Antibody Fv variants against the PpiC domain of PrsA

The target is the PpiC domain of the foldase PrsA from Clostridium tetani.

Target sequence: KPTFHAQHVLVKTEEEAKKVKARLDKGEDIKKIAKELSIDPSAKENSGDLGKAPYSSMVKPFADAIVKLNKGEISQPVKSQFGYHVIKLID

Starting Fv, numbered sequentially along each chain: VH: QVQLVQSGAEVKKPGASVKVSCKASGYIFDAYIMHWVRQAPGQGLEWMGYILPFIDDTKYHQNFKDRVTMTRDTSISTAYMELSRLRSDDTAVYYCARDKHPPYFPTAMGYWGQGTTVTVSS VL: DIVMSQSPSSLSASVGDRVTITCKSSQSLLDDNGDSDFLAWYQQKPGKSPKLLIYWADDLESGVPDRFSGSGSGTDFTLTISSLQPEDFATYYCQQSYDGYTFGQGTKLEIK

Backbone model:
């Protein structure tokens, strides 16, 4: 099964997500931003690192965003029922 | 270790309500879906609904949505299921169960409470 | 609701037997990308909570013996126990998570 390894920062609004994207594009550390800003409760322990998962196991908006990324790329803000994700594909 | 410990057995009369608690430990409570599943005597498993603790959002099966309320108290890592207007056919064991994975890739109920027997009789 | 039908409803078998249990869904459980089926298998012993065995149709849960395996895709799924052990006598349930959550009616596996 095709798998991927991703990190994300989850925030409530698109404007917050755009600011996160801008900071990541400037080279700021996603782990630091996730601990600082992410509303994903697991960010306290995993620093936004979701680990490896099969491609198709993700909720559709997340999966659709990841198929468009190359290794190391950072997504545009991604809307889901949880808020807005900024996703970095690690592998 | 992930543990889900439920409140004790209940005996109720028709028309009453019951509130079952499920205290979680060994993981970040807010990060995972908590399901509620029931099993009537001699019957199979019936999914009732879930709560997403970190956004306080719920999804209820159509059969229960007008009688069930699922809530949580994040300060004590506890989920609750309340079923109102009880009938005799609500007699069952009620389980809480945590999804194996975070809500971004929900799949299966990896961890289960011990069950709470609710008996509804006149 | 997606209807989940298990077959057989019950069966008797001896220790050492190879056992198969089937589960059929009323619609495909295959993800839109064709990579994973949203199907799980559980074991439940009398008086006990269910225990997860298999998720995503064929992934074995940690700590579950490798005599258990899952197979199938789309609408037809199989749980296989390659060499039945005394502790495997239980009721087995399939469960879809493609759209909502629905369990099959269960298959009771008894000692012959």

All structures and binding effects here are computed predictions, and experiments could show something different.

1. The first candidate is heavy-chain F54→D, in CDR-H2, where the phenylalanine rests against target L10, P41 and F82. It ranks far lower than the starting Fv, which remains the template, the best design so far. No reliable binding pose emerges, probably because a short, charged side chain is a poor cover for this nonpolar patch.

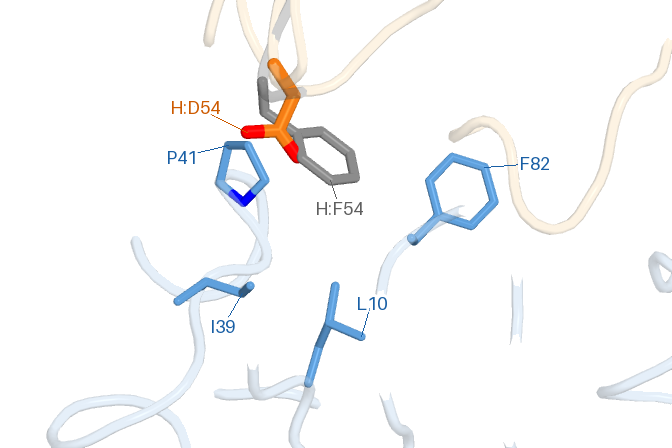
Heavy-chain F54→D, with the old side chain in gray, the new one in orange, and target L10, I39, P41 and F82 in blue. Throughout, dashed lines are the polar contacts of just the one model drawn; the text counts only contacts that most of the models share.

2. Heavy-chain I28→T comes with heavy-chain P103→D. The CDR-H1 isoleucine touches target P41 and E45, and the CDR-H3 proline touches target F82. Predicted affinity decreases sharply, and the complex cannot be modelled with confidence. A carboxylate beside an aromatic ring may be costly, although the pair does not isolate that effect.

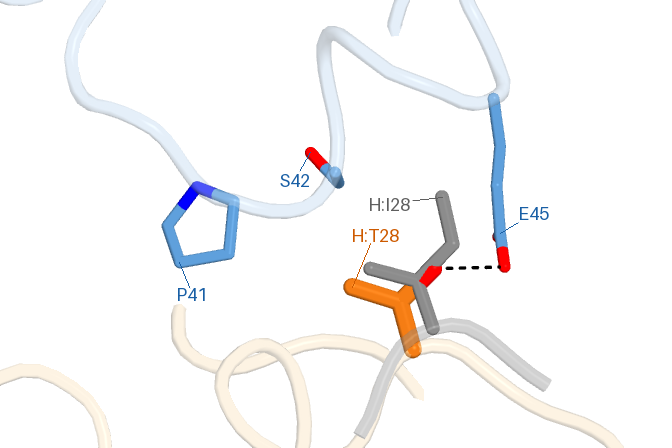
Heavy-chain I28→T beside target P41, S42 and E45.

3. Heavy-chain Y104→A replaces a CDR-H3 tyrosine that sits among target H8, D40, L50, F82 and H85. It also hydrogen-bonds to target D40 and, backbone to backbone, to target V59. This candidate ranks far lower and has no dependable pose. Alanine presumably leaves the pocket empty, and it has no hydroxyl to offer the aspartate.

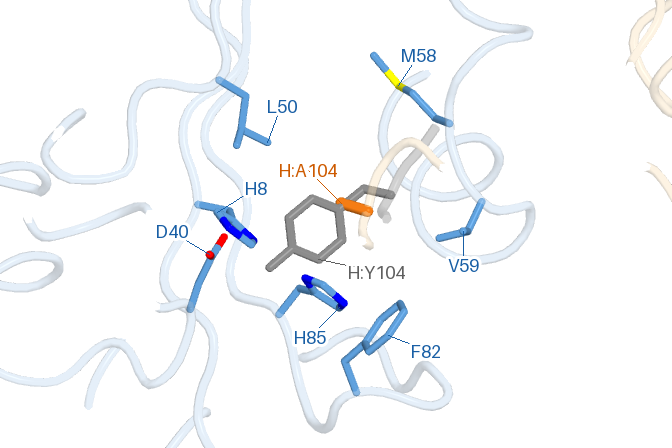
Heavy-chain Y104→A among target H8, D40, L50, V59, F82 and H85.

4. Light-chain D32→N removes a charge from a CDR-L1 residue that only grazes target K60. The ranking is essentially unchanged, and the template stays. The asparagine makes no lasting contact with the target, so any attraction to the lysine seems to count for little.

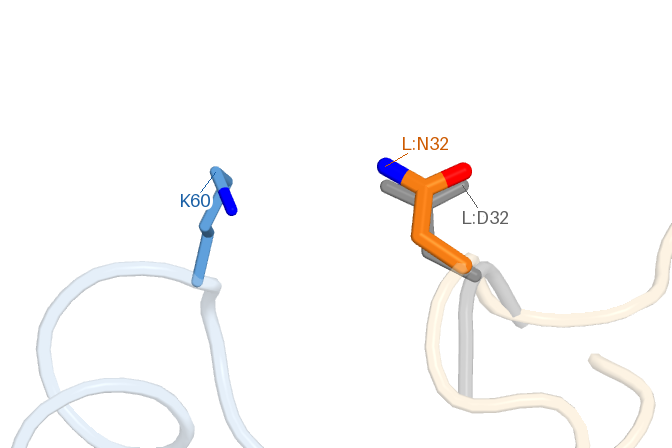
Light-chain D32→N near target K60.

5. Heavy-chain F54→L is paired with light-chain S36→Q. The phenylalanine covers target L10, P41 and F82, while the CDR-L1 serine hydrogen-bonds to target S56 through both backbone and side chain. There is a large decrease in predicted affinity, with no trustworthy pose. Leucine may be unable to stand in for a flat ring, glutamine may be too long for its site, or both.

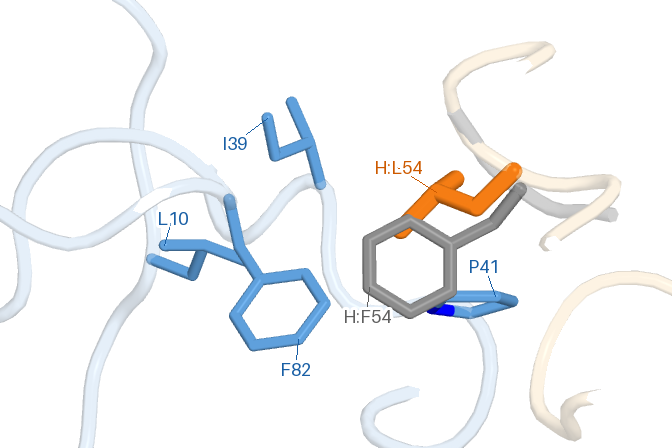
Heavy-chain F54→L with target L10, I39, P41 and F82.

6. This candidate combines heavy-chain Y104→S, in the pocket around target D40, with light-chain D35→E, whose aspartate lies against target S56. It ranks far below the template. Its placement is too uncertain to read contacts from. Given the alanine result, losing the tyrosine ring is probably enough to explain the drop, which leaves the glutamate's effect unknown.

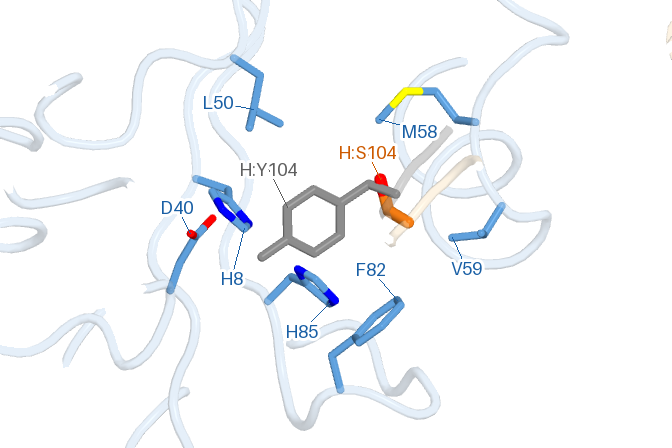
Heavy-chain Y104→S, laid onto the template's pose, among target H8, D40, L50, F82 and H85.

7. Heavy-chain Y104→Q and F105→S replace adjacent aromatics: the pocket tyrosine and a phenylalanine that leans on target S57 and M58. Predicted affinity decreases steeply, and no convincing complex forms. Both new side chains can hydrogen-bond, but that apparently cannot make up for the lost ring surface.

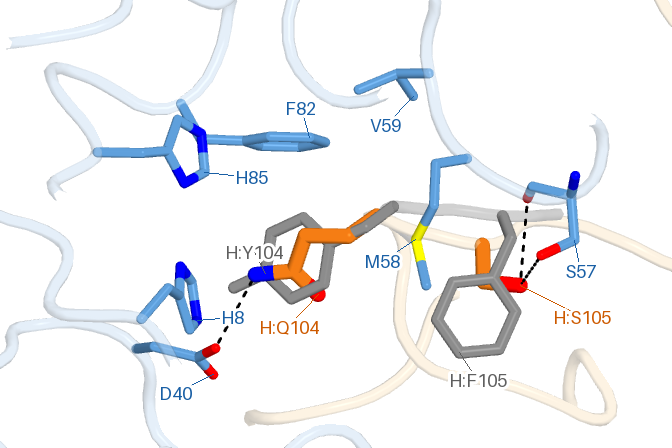
Heavy-chain Y104→Q and F105→S with target H8, D40, S57, M58, F82 and H85.

8. Light-chain D32→G removes the side chain that brushes target K60. The candidate ranks about level with the template and is not carried forward. Like asparagine, glycine has no steady partner on the target, which again suggests a peripheral position.

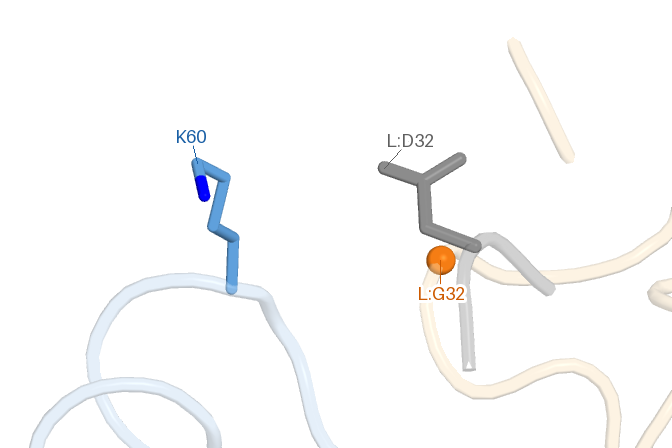
Light-chain D32→G near target K60.

9. Heavy-chain D30→Y and Y104→W enlarge both a CDR-H1 residue touching target P41 and the pocket residue bonded to target D40. The result ranks far lower, without a reliable pose. Tryptophan is bulkier than tyrosine and lacks its hydroxyl, so being aromatic may not suffice in this pocket. The new ring at heavy-chain 30 could also be responsible.

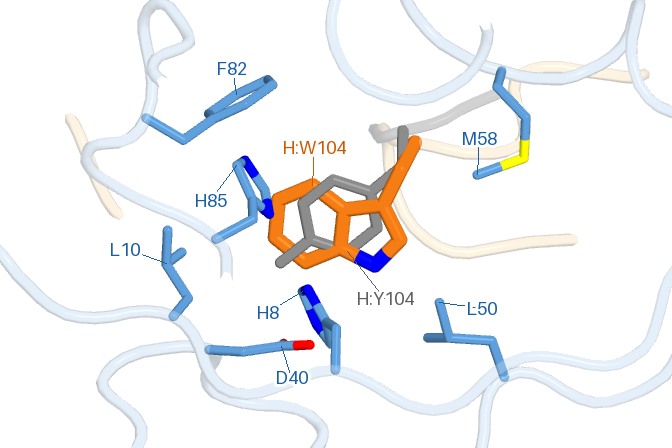
Heavy-chain Y104→W among target H8, L10, D40, L50, F82 and H85.

10. Heavy-chain I28→T returns, now with heavy-chain F105→I. The old isoleucine contacts target P41 and E45, and the phenylalanine contacts target S57 and M58. Predicted affinity holds roughly steady, so the template is kept. The threonine retains its neighbors and adds hydrogen bonding to target E45, while the new isoleucine shifts to target A53. Heavy-chain A31 and F54 also pick up target P41 and I39, respectively. The replacements may be neutral or may cancel, but the result makes P103→D the likelier culprit in candidate 2.

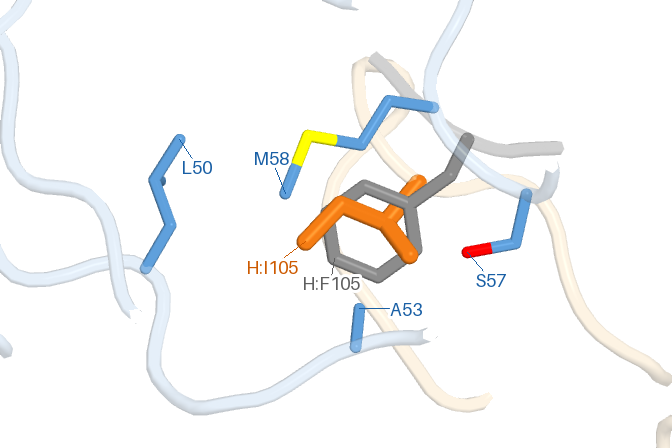
Heavy-chain F105→I beside target L50, A53, S57 and M58.

11. Heavy-chain L52→Q and F105→S put polar groups where a CDR-H2 leucine meets target F82 and the phenylalanine meets target S57 and M58. This candidate ranks lower. Those contacts all survive, the serine adds a hydrogen bond to the backbone of target S57, and heavy-chain F54 reaches target I39. The contacts alone do not explain the loss, though less nonpolar surface may be buried.

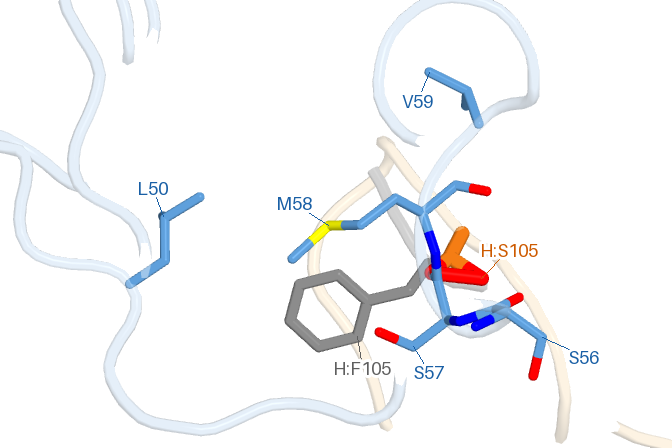
Heavy-chain F105→S beside target S56, S57, M58 and V59.

12. Light-chain S36→V exchanges the serine that hydrogen-bonds to target S56 for a small, branched, nonpolar residue. Predicted affinity increases, and this becomes the template. Valine gives up the side-chain hydrogen bond, keeps the backbone one, and nestles against target P54, S56 and S57. The added packing probably outweighs a polar interaction for which water also competes.

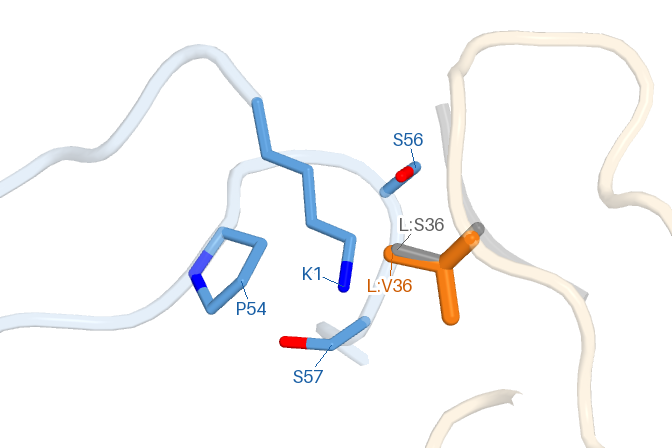
Light-chain S36→V with target K1, P54, S56 and S57.

13. Light-chain D31→S alters another CDR-L1 residue lying against target S56. The ranking hardly moves, and the aspartate is retained. The serine forms a hydrogen bond to the same target residue, apparently an even trade for the earlier contact.

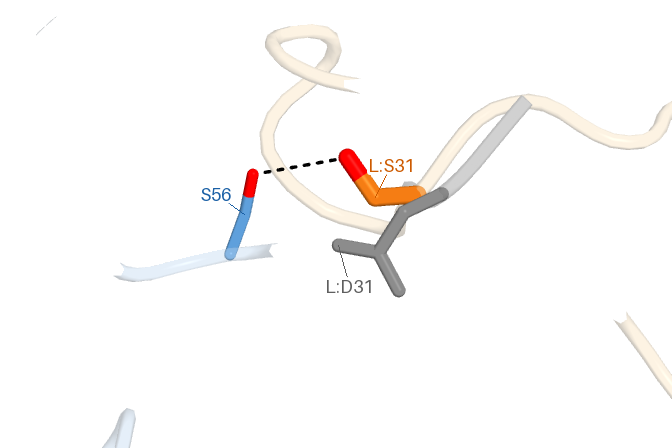
Light-chain D31→S next to target S56.

14. Heavy-chain I28→M accompanies heavy-chain F105→L. In the current template, the isoleucine touches target P41, S42 and E45, and the phenylalanine touches target A53 and S57. Predicted affinity decreases greatly. Methionine keeps only target E45, whereas leucine keeps its neighbors and adds target M58. Heavy-chain A31 now touches target S42, and heavy-chain Y104 hydrogen-bonds to that serine while losing target F62, F82 and H85. These conservative-looking replacements seem to unseat the tyrosine, though either could be the cause.

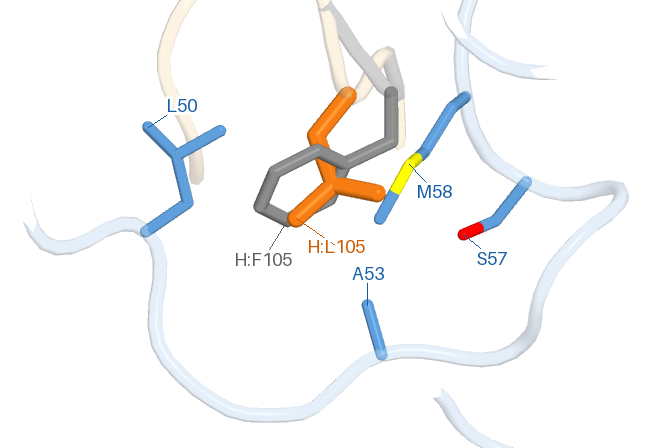
Heavy-chain F105→L beside target L50, A53, S57 and M58.

15. Heavy-chain D57→T and P103→Q change a CDR-H2 aspartate at the fringe of target Q81 and the proline against target F82. The candidate ranks higher, and both replacements join the template. Threonine still only skims target Q81 and glutamine stays on target F82, but heavy-chain I55 gains a contact with target Q81. Shedding a charge may let CDR-H2 settle closer, or replacing proline may relax CDR-H3. The pair cannot distinguish these explanations.

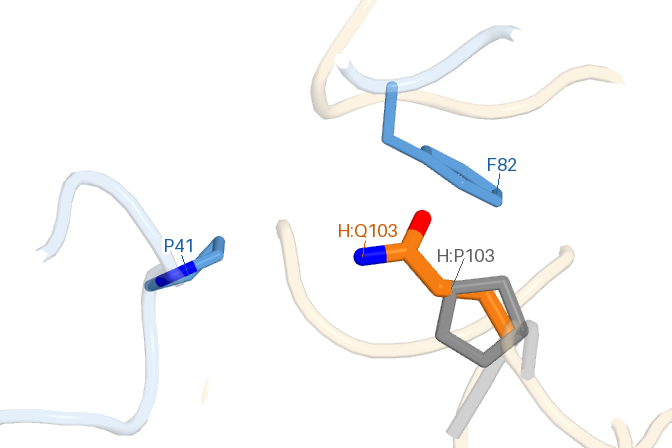
Heavy-chain P103→Q with target P41 and F82.

16. Heavy-chain P102→L is combined with heavy-chain F105→I. The proline has no stable target contact, and the phenylalanine now rests on target S57 and M58. An increase in predicted affinity makes this the template. Leucine lightly brushes target S42, N46 and L50, isoleucine fits against target A53 and S57, and light-chain N33 gains a hydrogen bond to target Y55. A better-seated CDR-H3 is a plausible reason. F105→I also appears in a neutral pair, but with a different partner and template, so neither replacement earns sole credit.

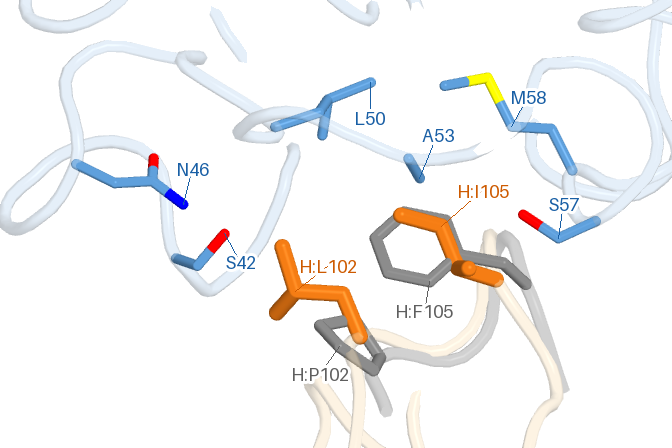
Heavy-chain P102→L and F105→I with target S42, N46, L50, A53, S57 and M58.

17. Heavy-chain L52→I moves the branch point of a side chain touching target F82. Predicted affinity is about the same, and leucine stays. Isoleucine keeps that contact, although heavy-chain F54 loses target F82 and light-chain D35 loses target P2 and its hydrogen bond to target S56. The site appears to accept either aliphatic shape despite these shifts.

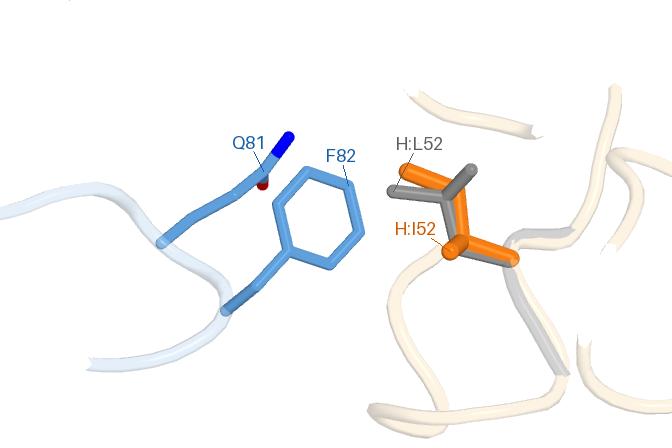
Heavy-chain L52→I near target Q81 and F82.

18. Heavy-chain I55→S shortens a CDR-H2 residue lying across target Q81 and F82. The candidate ranks lower and is set aside. Serine scarcely reaches the glutamine and no longer meets the ring, which suggests that nonpolar bulk is useful here.

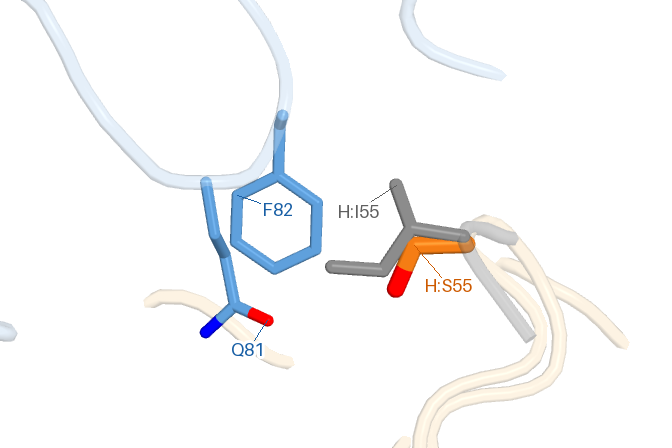
Heavy-chain I55→S near target Q81 and F82.

The best design overall is candidate 16, carrying light-chain S36→V and heavy-chain D57→T, P102→L, P103→Q and F105→I. It ranks far higher than the starting Fv, and its interface is predicted with confidence.

Final sequence: VH: QVQLVQSGAEVKKPGASVKVSCKASGYIFDAYIMHWVRQAPGQGLEWMGYILPFIDTTKYHQNFKDRVTMTRDTSISTAYMELSRLRSDDTAVYYCARDKHLQYIPTAMGYWGQGTTVTVSS VL: DIVMSQSPSSLSASVGDRVTITCKSSQSLLDDNGDVDFLAWYQQKPGKSPKLLIYWADDLESGVPDRFSGSGSGTDFTLTISSLQPEDFATYYCQQSYDGYTFGQGTKLEIK

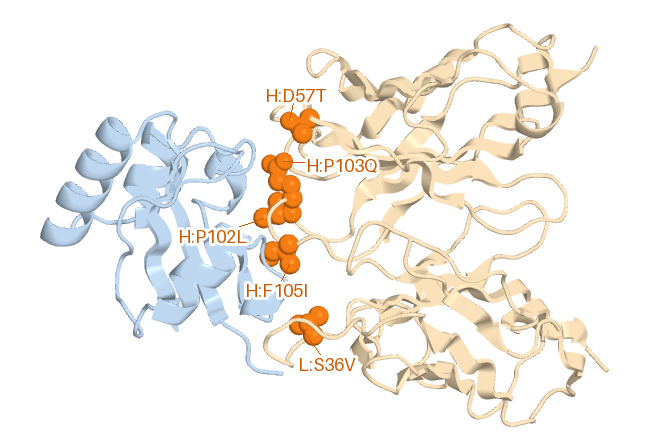
The whole final complex, with the target in pale blue, the Fv in pale orange, and side chains that differ from the start as orange spheres.

The predictions favor a binder built around heavy-chain Y104 and F54. The tyrosine fills the pocket lined by target H8, L50, F62, F82 and H85 and hydrogen-bonds to target D40 and V59. The phenylalanine covers target L10, I39, P41 and F82. Every candidate replacing either ranks far lower, although only Y104→A and F54→D are tested alone.

Around target F82, the preference seems to be for aliphatic side chains at heavy-chain 52 and 55 and an uncharged residue at heavy-chain 103. Heavy-chain T57 with Q103, and L102 with I105, are favored as pairs. On the light chain, valine at 36 suits the surface at target P54 and S56, while position 32 is permissive and 31 accepts serine. Light-chain W56 lies against target P54 and S57, and light-chain D58 and D59 form salt bridges with target K1, though their importance is untested.

The predictions argue against small or polar substitutes on the nonpolar patch, and against nearby replacements that shift the tyrosine in its pocket. An extra hydrogen bond is not in itself a reason to expect tighter binding.